# Fitting an antibody to the IPT/TIG domain of cyclomaltodextrin glucanotransferase

The target is the IPT/TIG domain of cyclomaltodextrin glucanotransferase from Niallia circulans.

Target sequence: PTIGHVGPMMAKPGVTITIDGRGFGSSKGTVYFGTTAVSGADITSWEDTQIKVKIPAVAGGNYNIKVANAAGTASNVYDNFE

Starting antibody Fv, with heavy (H:) and light (L:) chains each numbered sequentially: VH: QVQLQESGPGLVKPSETLSLTCTVSGFSGKYYRDHWVRQAPGKGLEWLGVIKYTGFALYNTPFTSRLTISVDTSKNQFSLKLSSVTAADTAVYYCARQSRSSIDHWGQGTLVTVSS VL: EIVLTQSPDFQSVTPKEKVTITCRASQSVYEFLHWYQQKPDQSPKLLIKHASTLVSGIPSRFSGSGSGTDFTLTINSLEAEDAATYYCQQVYSLPYTFGQGTKLEIK

Structure prediction before any mutation:
Amino acid sequence: PTIGHVGPMMAKPGVTITIDGRGFGSSKGTVYFGTTAVSGADITSWEDTQIKVKIPAVAGGNYNIKVANAAGTASNVYDNFE
Amino acid sequence: QVQLQESGPGLVKPSETLSLTCTVSGFSGKYYRDHWVRQAPGKGLEWLGVIKYTGFALYNTPFTSRLTISVDTSKNQFSLKLSSVTAADTAVYYCARQSRSSIDHWGQGTLVTVSS
Amino acid sequence: EIVLTQSPDFQSVTPKEKVTITCRASQSVYEFLHWYQQKPDQSPKLLIKHASTLVSGIPSRFSGSGSGTDFTLTINSLEAEDAATYYCQQVYSLPYTFGQGTKLEIK
């Protein structure tokens, strides 16, 4: 899986953001904000090219975003999300 | 001072490919996204697409079959190719760079006329 | 696609008066809306980012407010150089979209 874009580039916890990319698969996987894993209901939509996820309750700061598909195959690291 | 400058032919024949390059100078950041926006004469702004510094591009829905945006980070350039143009593609084309969460650096714009 | 509808399309205004321009989004964009000023034959100039944050170098007579679906750009004491077309832009969800524009002219 490959992450191409994350928007918006900065957001507060609770905002639903969009991850655009390729190869996410059709089955819901896991989204990581740094080391914080998000799965389940906070992933509000999961498609092969687009994931919508609610930002978890984490401290303010910059985070790297990774996606692991349902098979556990990890994406590239999308850096500089705030 | 960050500067963006569009370059390319100002006249393109119908059915051909419109090709533009944007050259960026004075920018020291690394985590940028580059946008193309156009404006038909007397009309509003139309967002065409974006490319991240990694080369990943996304396009506005009407353009997905005709538009290619690419980036050359070694030359600090990004480009636009729009195939199969018609008179409806006549517009001022702007390149712009997003360095953070907003598009804060714009080129001066270049008029491209599609003339039959 | 998120549609942004500005109001009014056109307004002729007297210097020193307060001007209010609105932008309504077809769905929530939270605070991820920007305002631009465009003068004839010039590129757009960013005025307000994230609904309410004034960009450095922009006169303080400009302000923005709102969140979600309803946003307002205010010019508190219009000056002659403020005659321009104003656009809102949402940057919440791709494809990014612009409002249709609001043209301000000086009486």
């Amino acid at each position: 899986p490959t992450i191409g874009h994350v928007g918006p580039m900065m957001a507060k916890p609770g905002v639903t953001i969009t991850i655009d990319g390729r190869g996410f698969g059709s089955s819901k996987g896991t989204v990581y904000f740094g080391t914080t894993a998000v799965s389940g209901a906070d992933i509000t939509s999961w498609e092969d090219t687009q994931i919508k996820v609610k930002i978890p309750a984490v401290a303010g700061g910059n985070y790297n975003i990774k996606v692991a598909n349902a098979a556990g195959t990890a994406s590239n690291v999308y850096d500089n999300f705030e | 001072q960050v500067q963006l400058q569009e370059s390319g032919p100002g006249l393109v024949k119908p059915s051909e490919t419109l090709s533009l390059t944007c050259t960026v100078s004075g920018f020291s950041g690394k985590y940028y996204r580059d946008h193309w926006v156009r404006q038909a004469p007397g009309k509003g702004l139309e967002w065409l697409g974006v490319i991240k510094y990694t080369g990943f591009a996304l396009y506005n829905t009407p353009f997905t079959s005709r538009l290619t945006i690419s980036v050359d980070t070694s030359k600090n350039q990004f480009s636009l190719k729009l195939s199969s143009v018609t008179a409806a593609d006549t517009a001022v084309y702007y390149c712009a760079r997003q360095s953070r969460s907003s598009i804060d650096h714009w080129g001066q714009g270049t008029l491209v006329t599609v003339s039959s | 696609e998120i549609v942004l509808t500005q109001s009014p399309d056109f307004q002729s205004v007297t210097p020193k008066e307060k001007v209010t321009i609105t932008c309504r989004a077809s769905q929530s964009v939270y605070e991820f809306l920007h305002w631009y000023q465009q003068k004839p034959d010039q590129s757009p100039k960013l005025l307000i980012k994230h609904a309410s944050t004034l960009v450095s170098g922009i006169p303080s007579r400009f302000s923005g407010s709102g969140s979600g679906t309803d946003f307002t750009l205010t010019i508190n004491s219009l000056e002659a150089e403020d005659a321009a077309t104003y656009y809102c832009q949402q940057v919440y969800s791709l494809p990014y979209t612009f409002g249709q524009g609001t043209k301000l002219e000086i009486k």

All structures and binding outcomes here are computed predictions, not measurements.

## Candidate 1

H:Val50 touches target His5, H:Phe56 covers target Gly4, His5, Gly21 and Arg22, and L:Tyr92 meets target Pro8 and Thr16. Is complex formation favoured or disfavoured by H:Val50 to Ser, H:Phe56 to Asn and L:Tyr92 to Asn?

Prediction: Disfavoured. No reliable pose emerges. Small polar side chains probably cannot replace the packing surface of two aromatic rings.

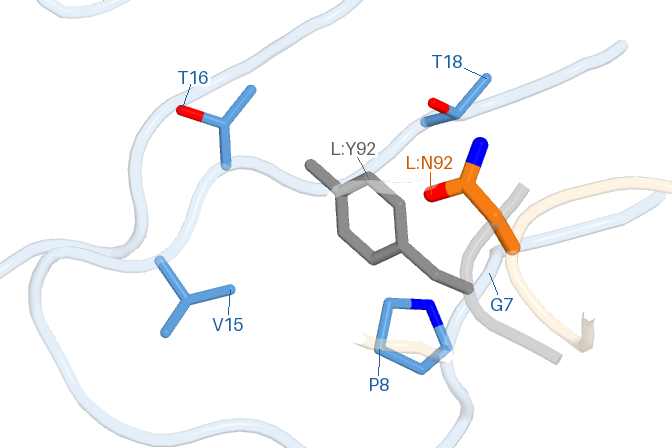
L:Tyr92 to Asn near target Pro8 and Thr16, with the old side chain gray, the new one orange and target residues blue. Only one of the repeated predictions is pictured each time, with dashes for its possible hydrogen bonds; the description keeps to bonds found in a majority of the models.

## Candidate 2

H:Lys52 lies against target His5 and Tyr78, L:Leu94 grazes target Asp20, and H:Ala57 and L:Val55 make no lasting contact. Is a variant with H:Lys52 to Ile, H:Ala57 to Thr, L:Val55 to Glu and L:Leu94 to Trp better, worse or the same for binding?

Prediction: About the same. Its placement is too uncertain to explain why. The starting design remains the parent, meaning the best so far.

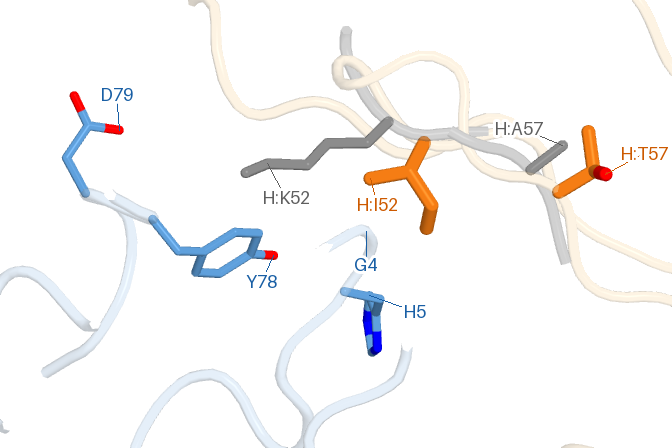
H:Lys52 to Ile and H:Ala57 to Thr, with target His5 and Tyr78.

## Candidate 3

H:Ser101 brushes target Met9 and Met10, while H:Ile103 has no steady contact. Does combining H:Ser101 to Asn, H:Ile103 to Phe, H:Lys52 to Val and L:Leu94 to Val compromise recognition?

Prediction: No, recognition improves greatly, and this becomes the parent. H:Asn101 hydrogen-bonds to the backbone of target Met9 and Met10, and H:Arg100 now reaches Met10. H:Val52 keeps target His5, which L:Val94 grazes, although H:Val50 loses its contact and H:Phe56 its backbone bond there. H:Phe103 stays off the target. No substitution can claim the gain alone.

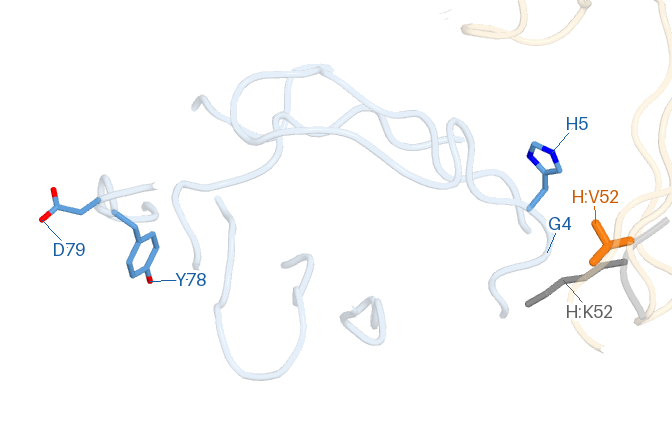
H:Lys52 to Val, with target His5 and Tyr78.

## Candidate 4

H:Arg33 hydrogen-bonds to target His5 and Val6, H:Phe56 and H:Leu58 cover target His5 and Asp20, and H:Arg100 touches target Met10. Are H:Arg33 to Val, H:Phe56 to Thr, H:Leu58 to Gln and H:Arg100 to Ile together affinity-enhancing, affinity-reducing or affinity-neutral?

Prediction: Strongly affinity-reducing. The pose is uncertain, but valine lacks arginine's reach and hydrogen bonding, and threonine likely covers less than phenylalanine.

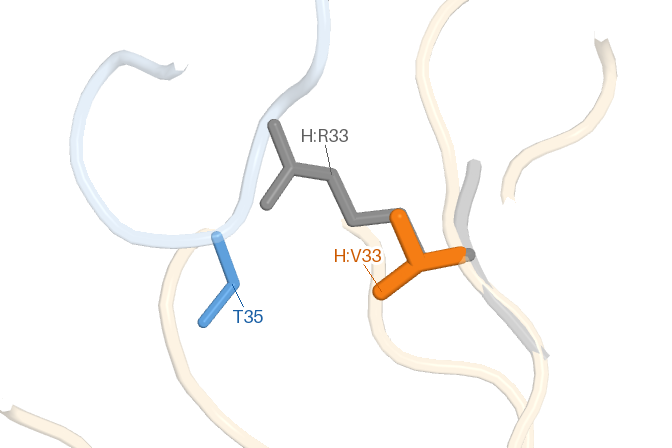
H:Arg33 to Val and target Thr35, with the parent overlaid on the new pose.

## Candidate 5

H:Arg33, H:Arg100 and H:Asn101 engage the target's Met9–Met10 loop, and L:Tyr30 rests on target Val15. Is complex formation favoured or disfavoured by H:Arg33 to Met, H:Arg100 to Val, H:Asn101 to Phe and L:Tyr30 to Leu?

Prediction: Strongly disfavoured. No dependable arrangement is found. Every replacement is nonpolar, so lost hydrogen bonds may contribute, as may poor shape matching.

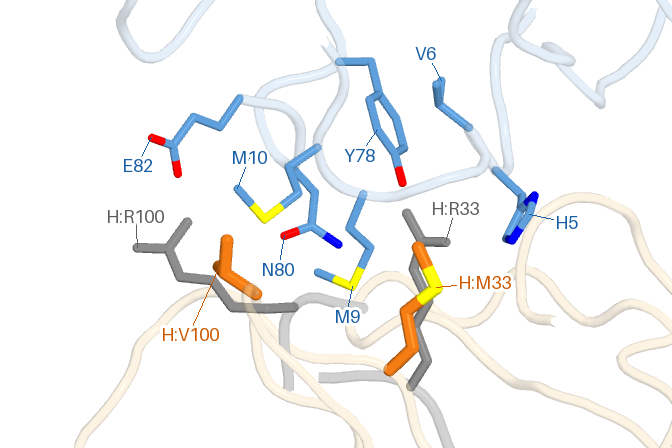
H:Arg33 to Met and H:Arg100 to Val, with target His5, Met9 and Met10.

## Candidate 6

H:Leu58 touches target His5 and Asp20, L:Tyr30 touches target Val15, and L:Tyr92 bonds to the target Thr16 backbone. Is binding better, worse or the same with H:Leu58 to Phe, L:Tyr30 to Asp and L:Tyr92 to Pro?

Prediction: Far worse. The new contacts cannot be trusted. Removing both tyrosines probably strips away light-chain packing, and proline may distort its loop.

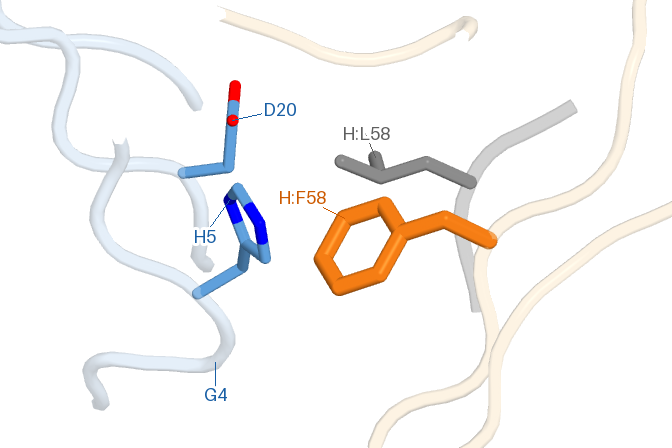
H:Leu58 to Phe, with target Gly4, His5 and Asp20.

## Candidate 7

H:Val52 and H:Phe56 contact target His5, H:Arg100 meets target Met10, and L:Phe32 covers target Pro8, Met10 and Ala11. Do H:Val52 to His, H:Phe56 to Arg, H:Arg100 to Phe and L:Phe32 to Tyr compromise recognition?

Prediction: Yes, severely. With no credible pose, the cause is unclear. One possibility is that H:Arg56 puts positive charge too near target Arg22.

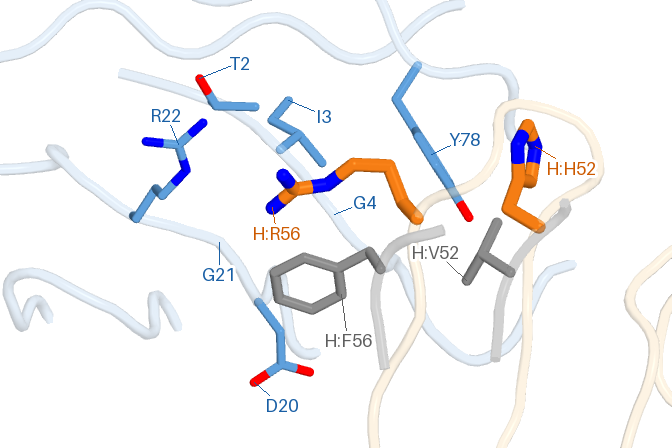
H:Phe56 to Arg and H:Val52 to His, with target Gly4, Asp20 and Arg22.

## Candidate 8

H:Tyr31 and H:Gln98 skim target Met9, L:Tyr30 covers target Val15, and H:Ser28 has no regular partner. How do H:Ser28 to Thr, H:Tyr31 to Asn, H:Gln98 to Glu and L:Tyr30 to Asp affect affinity?

Prediction: They are affinity-reducing. H:Glu98 packs against target Met9, but L:Asp30 scarcely reaches target Val15, and H:Arg33 loses its bond to target His5. Those losses may outweigh the added packing.

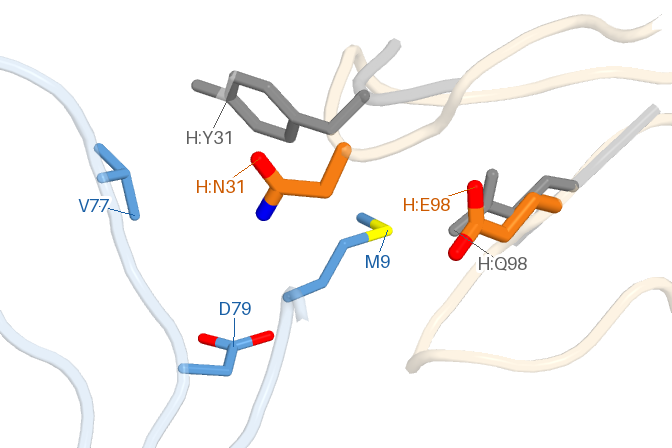
H:Tyr31 to Asn and H:Gln98 to Glu, with target Met9, Val77 and Asp79.

## Candidate 9

H:Asn101 hydrogen-bonds to the backbone of target Met9 and Met10. Is complex formation favoured or disfavoured by H:Asn101 to Ser?

Prediction: Neither; formation is essentially unaffected. Serine gives up those bonds and rests against Met10. This reversal suggests that candidate 3's gain does not depend on asparagine, however persuasive its bonds look. The parent keeps H:Asn101.

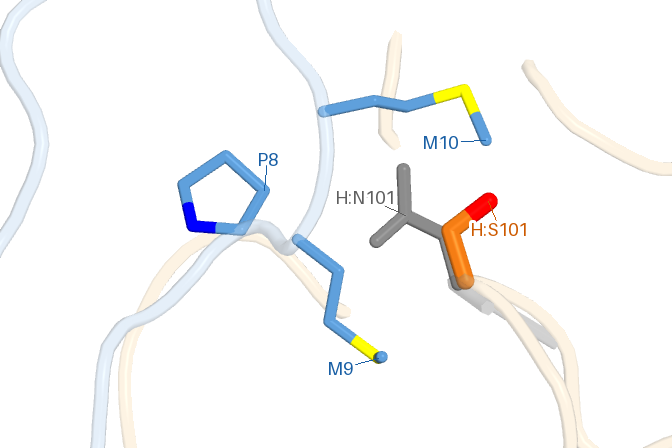
H:Asn101 to Ser, with target Pro8, Met9 and Met10.

## Candidate 10

L:Phe32 and L:Tyr92 both press against target Pro8, while L:Val94 grazes target His5. Is binding better, worse or the same with L:Phe32 to Met, L:Tyr92 to Asn and L:Val94 to Asn?

Prediction: Far worse. The antibody cannot be placed reliably. Aromatic rings stack well against proline, so losing both around Pro8 is a plausible cause.

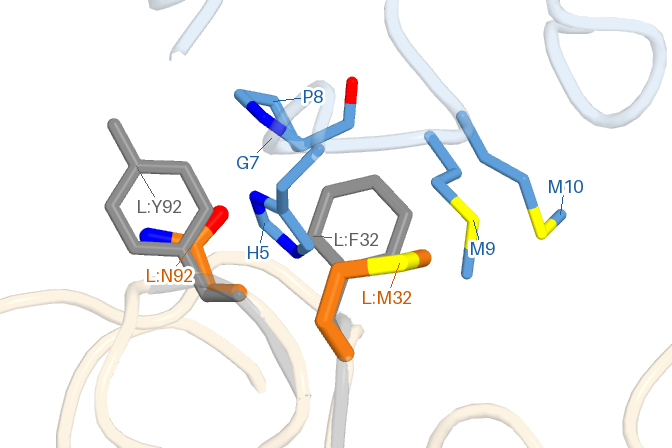
L:Phe32 to Met and L:Tyr92 to Asn with target Pro8 and Met10, the parent overlaid on the new pose.

## Candidate 11

H:Arg33 engages target His5, Val6 and Met9, L:Tyr30 touches target Val15, and H:Ala57 has no steady contact. Do H:Arg33 to His, H:Ala57 to Pro and L:Tyr30 to Asp compromise recognition?

Prediction: Yes, severely. H:His33 hydrogen-bonds to target His5 and Tyr78, but H:Phe56 slips off His5, and L:Asp30 only grazes target Val15. Since the histidine stays engaged, the proline and aspartate seem likelier causes.

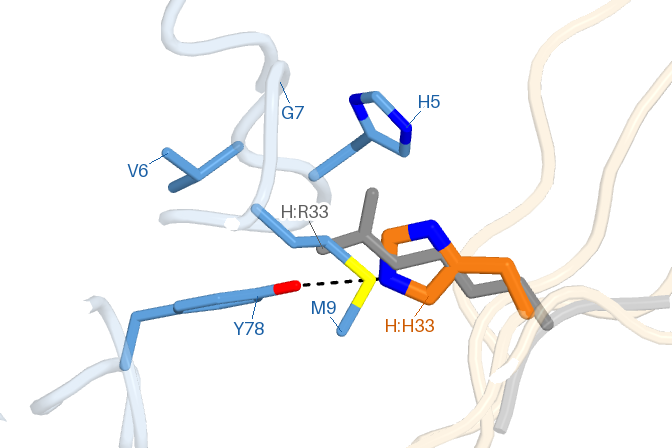
H:Arg33 to His, with target His5, Met9 and Tyr78.

## Candidate 12

H:Val52 touches target His5, H:Gln98 and H:Asn101 meet target Met9, and L:Tyr30 covers target Val15. Do H:Val52 to Thr, H:Gln98 to Trp, H:Asn101 to Met and L:Tyr30 to Ile enhance affinity, reduce it or leave it unchanged?

Prediction: They reduce it. Threonine and isoleucine keep the old partners, but neither tryptophan nor methionine holds onto the target. Together they may be too bulky for this heavy-chain loop to sit as before.

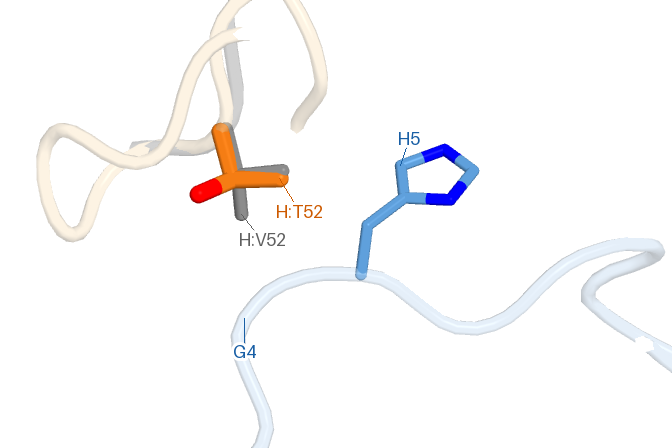
H:Val52 to Thr, with target Gly4 and His5.

## Candidate 13

L:Tyr30 lies against target Val15. Is complex formation favoured or disfavoured by L:Tyr30 to Asp alone?

Prediction: Disfavoured. Aspartate only brushes target Lys12 and Val15, and L:Tyr92 loses its packing against target Thr16. A short, charged side chain probably covers nonpolar valine poorly. That cost likely contributes to candidates 6, 8 and 11 too.

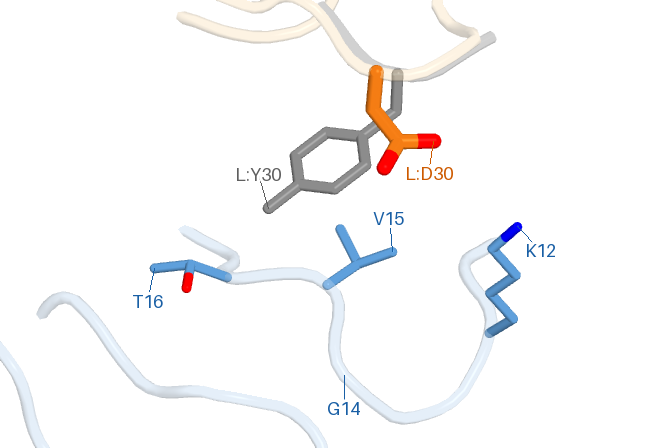
L:Tyr30 to Asp, with target Lys12, Val15 and Thr16.

## Candidate 14

H:Gln98 makes only glancing contact with target Met9. Is the H:Gln98 to Tyr variant better, worse or the same as the parent for binding?

Prediction: About the same, so the parent stays. Tyrosine packs against Met9, while H:Arg33 loses its packing against target His5. The changes may offset each other.

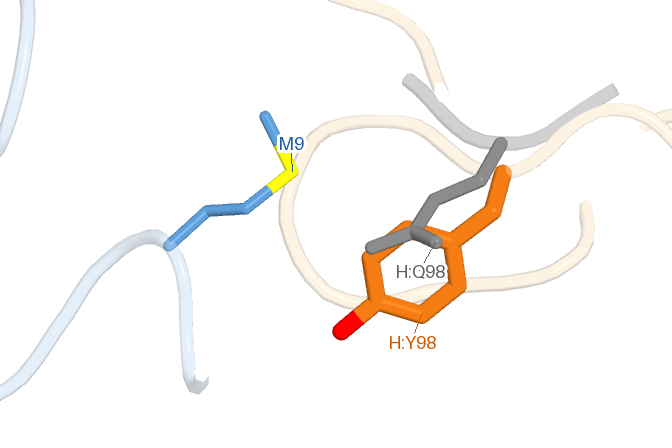
H:Gln98 to Tyr, with target Met9.

## Candidate 15

H:Arg100 leans on target Met10. Does H:Arg100 to Lys compromise recognition?

Prediction: No, recognition is essentially unaffected, and arginine stays. Lysine keeps the Met10 contact, presumably because it also offers a long hydrocarbon stem with a positive tip.

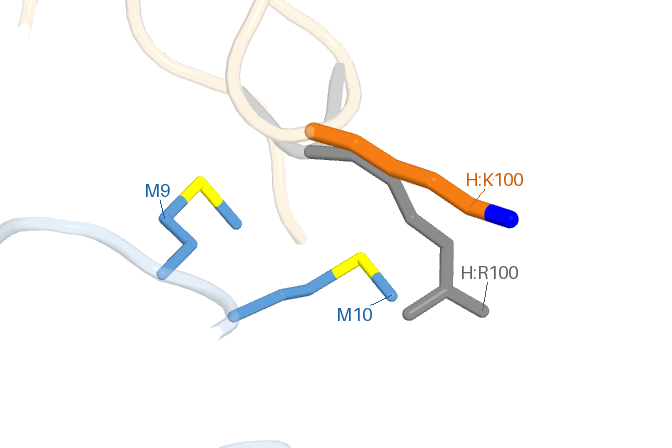
H:Arg100 to Lys, with target Met9 and Met10.

## Candidate 16

L:Tyr92 packs against target Pro8 and Thr16 and bonds to the latter's backbone. Is L:Tyr92 to His affinity-enhancing, affinity-reducing or affinity-neutral?

Prediction: Roughly affinity-neutral, and tyrosine stays. Histidine preserves the Pro8 contact and the backbone bond, but not the Thr16 packing. A ring that can hydrogen-bond appears sufficient here.

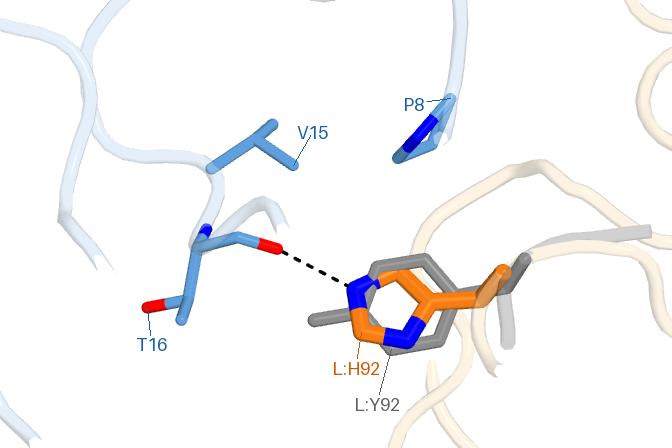
L:Tyr92 to His, with target Pro8, Val15 and Thr16.

## Candidate 17

H:Arg33 lies against target His5 and Met9, hydrogen-bonding to His5 and the target Val6 backbone. Is complex formation favoured or disfavoured by H:Arg33 to Tyr?

Prediction: Favoured, and this becomes the parent. Tyrosine keeps the packing and the Val6 bond while giving up the His5 bond. A rigid, neutral ring may suit histidine and methionine neighbours better than a flexible, charged chain.

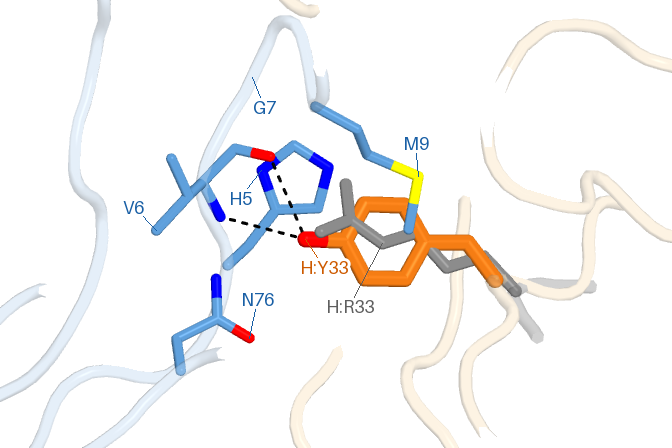
H:Arg33 to Tyr, with target His5, Val6 and Met9.

## Candidate 18

H:Tyr31 now touches target Val77, H:Tyr33 engages target His5, Val6 and Met9, and L:Ser93 has no stable partner. Is binding better, worse or the same with H:Tyr31 to Asn, H:Tyr33 to His and L:Ser93 to Glu?

Prediction: Slightly better, and all three are kept. H:His33 retains the packing and hydrogen-bonds to target His5 and Tyr78, while H:Asn31 skims target Met9 and Asn80. Salt bridges join L:Glu93 to target Lys52 and H:Arg100 to target Glu82. These polar pairings may explain the small gain, though none is tested alone.

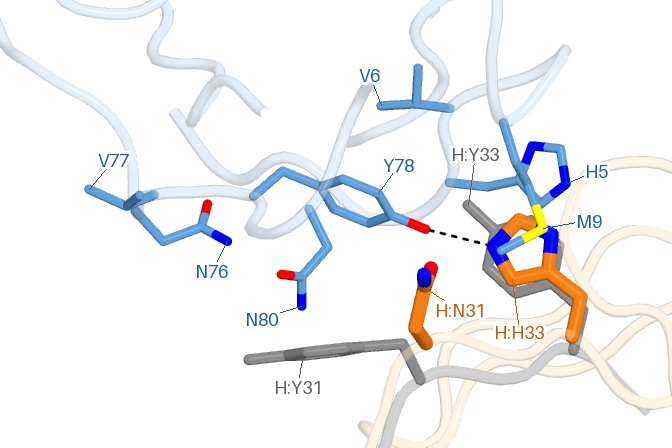
H:Tyr33 to His and H:Tyr31 to Asn, with target His5, Met9, Val77 and Tyr78.

## What this target wants

Candidate 18 is the best design overall. It is predicted to bind far better than the start, with moderate confidence in its interface. It carries H:Tyr31 to Asn, H:Arg33 to His, H:Lys52 to Val, H:Ser101 to Asn, H:Ile103 to Phe, L:Ser93 to Glu and L:Leu94 to Val.

Final sequence: VH: QVQLQESGPGLVKPSETLSLTCTVSGFSGKNYHDHWVRQAPGKGLEWLGVIVYTGFALYNTPFTSRLTISVDTSKNQFSLKLSSVTAADTAVYYCARQSRNSFDHWGQGTLVTVSS VL: EIVLTQSPDFQSVTPKEKVTITCRASQSVYEFLHWYQQKPDQSPKLLIKHASTLVSGIPSRFSGSGSGTDFTLTINSLEAEDAATYYCQQVYEVPYTFGQGTKLEIK

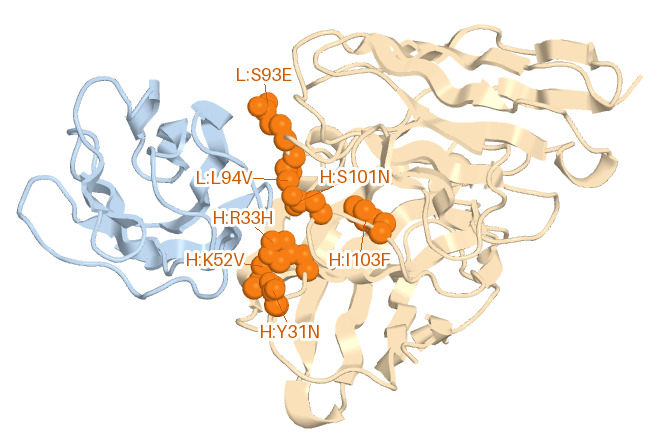
The final complex, with the target pale blue, the binder pale orange and side chains that differ from the start as orange spheres.

The predictions favour a heavy chain that surrounds target His5. That means a hydrogen-bonding ring, tyrosine or histidine, at H:33, with nonpolar packing from H:Val50, H:Val52, H:Phe56 and H:Leu58. The largest gain brings H:Val52, H:Asn101, H:Phe103 and L:Val94 together, though serine does about as well at H:101. Near target Met9 and Met10, H:98 accepts glutamine or tyrosine, and H:100 arginine or lysine.

On the light chain, the predictions favour rings over target Pro8 and Val15: L:Tyr30, L:Phe32, and tyrosine or histidine at L:92 to reach the target Thr16 backbone. Glutamate at L:93, opposite target Lys52, may add a little.

The clearest single substitution to avoid is L:Tyr30 to Asp. Every combination that replaces H:Phe56 or L:Phe32, or removes the ring at L:92, also lowers predicted binding, although the individual costs remain unknown.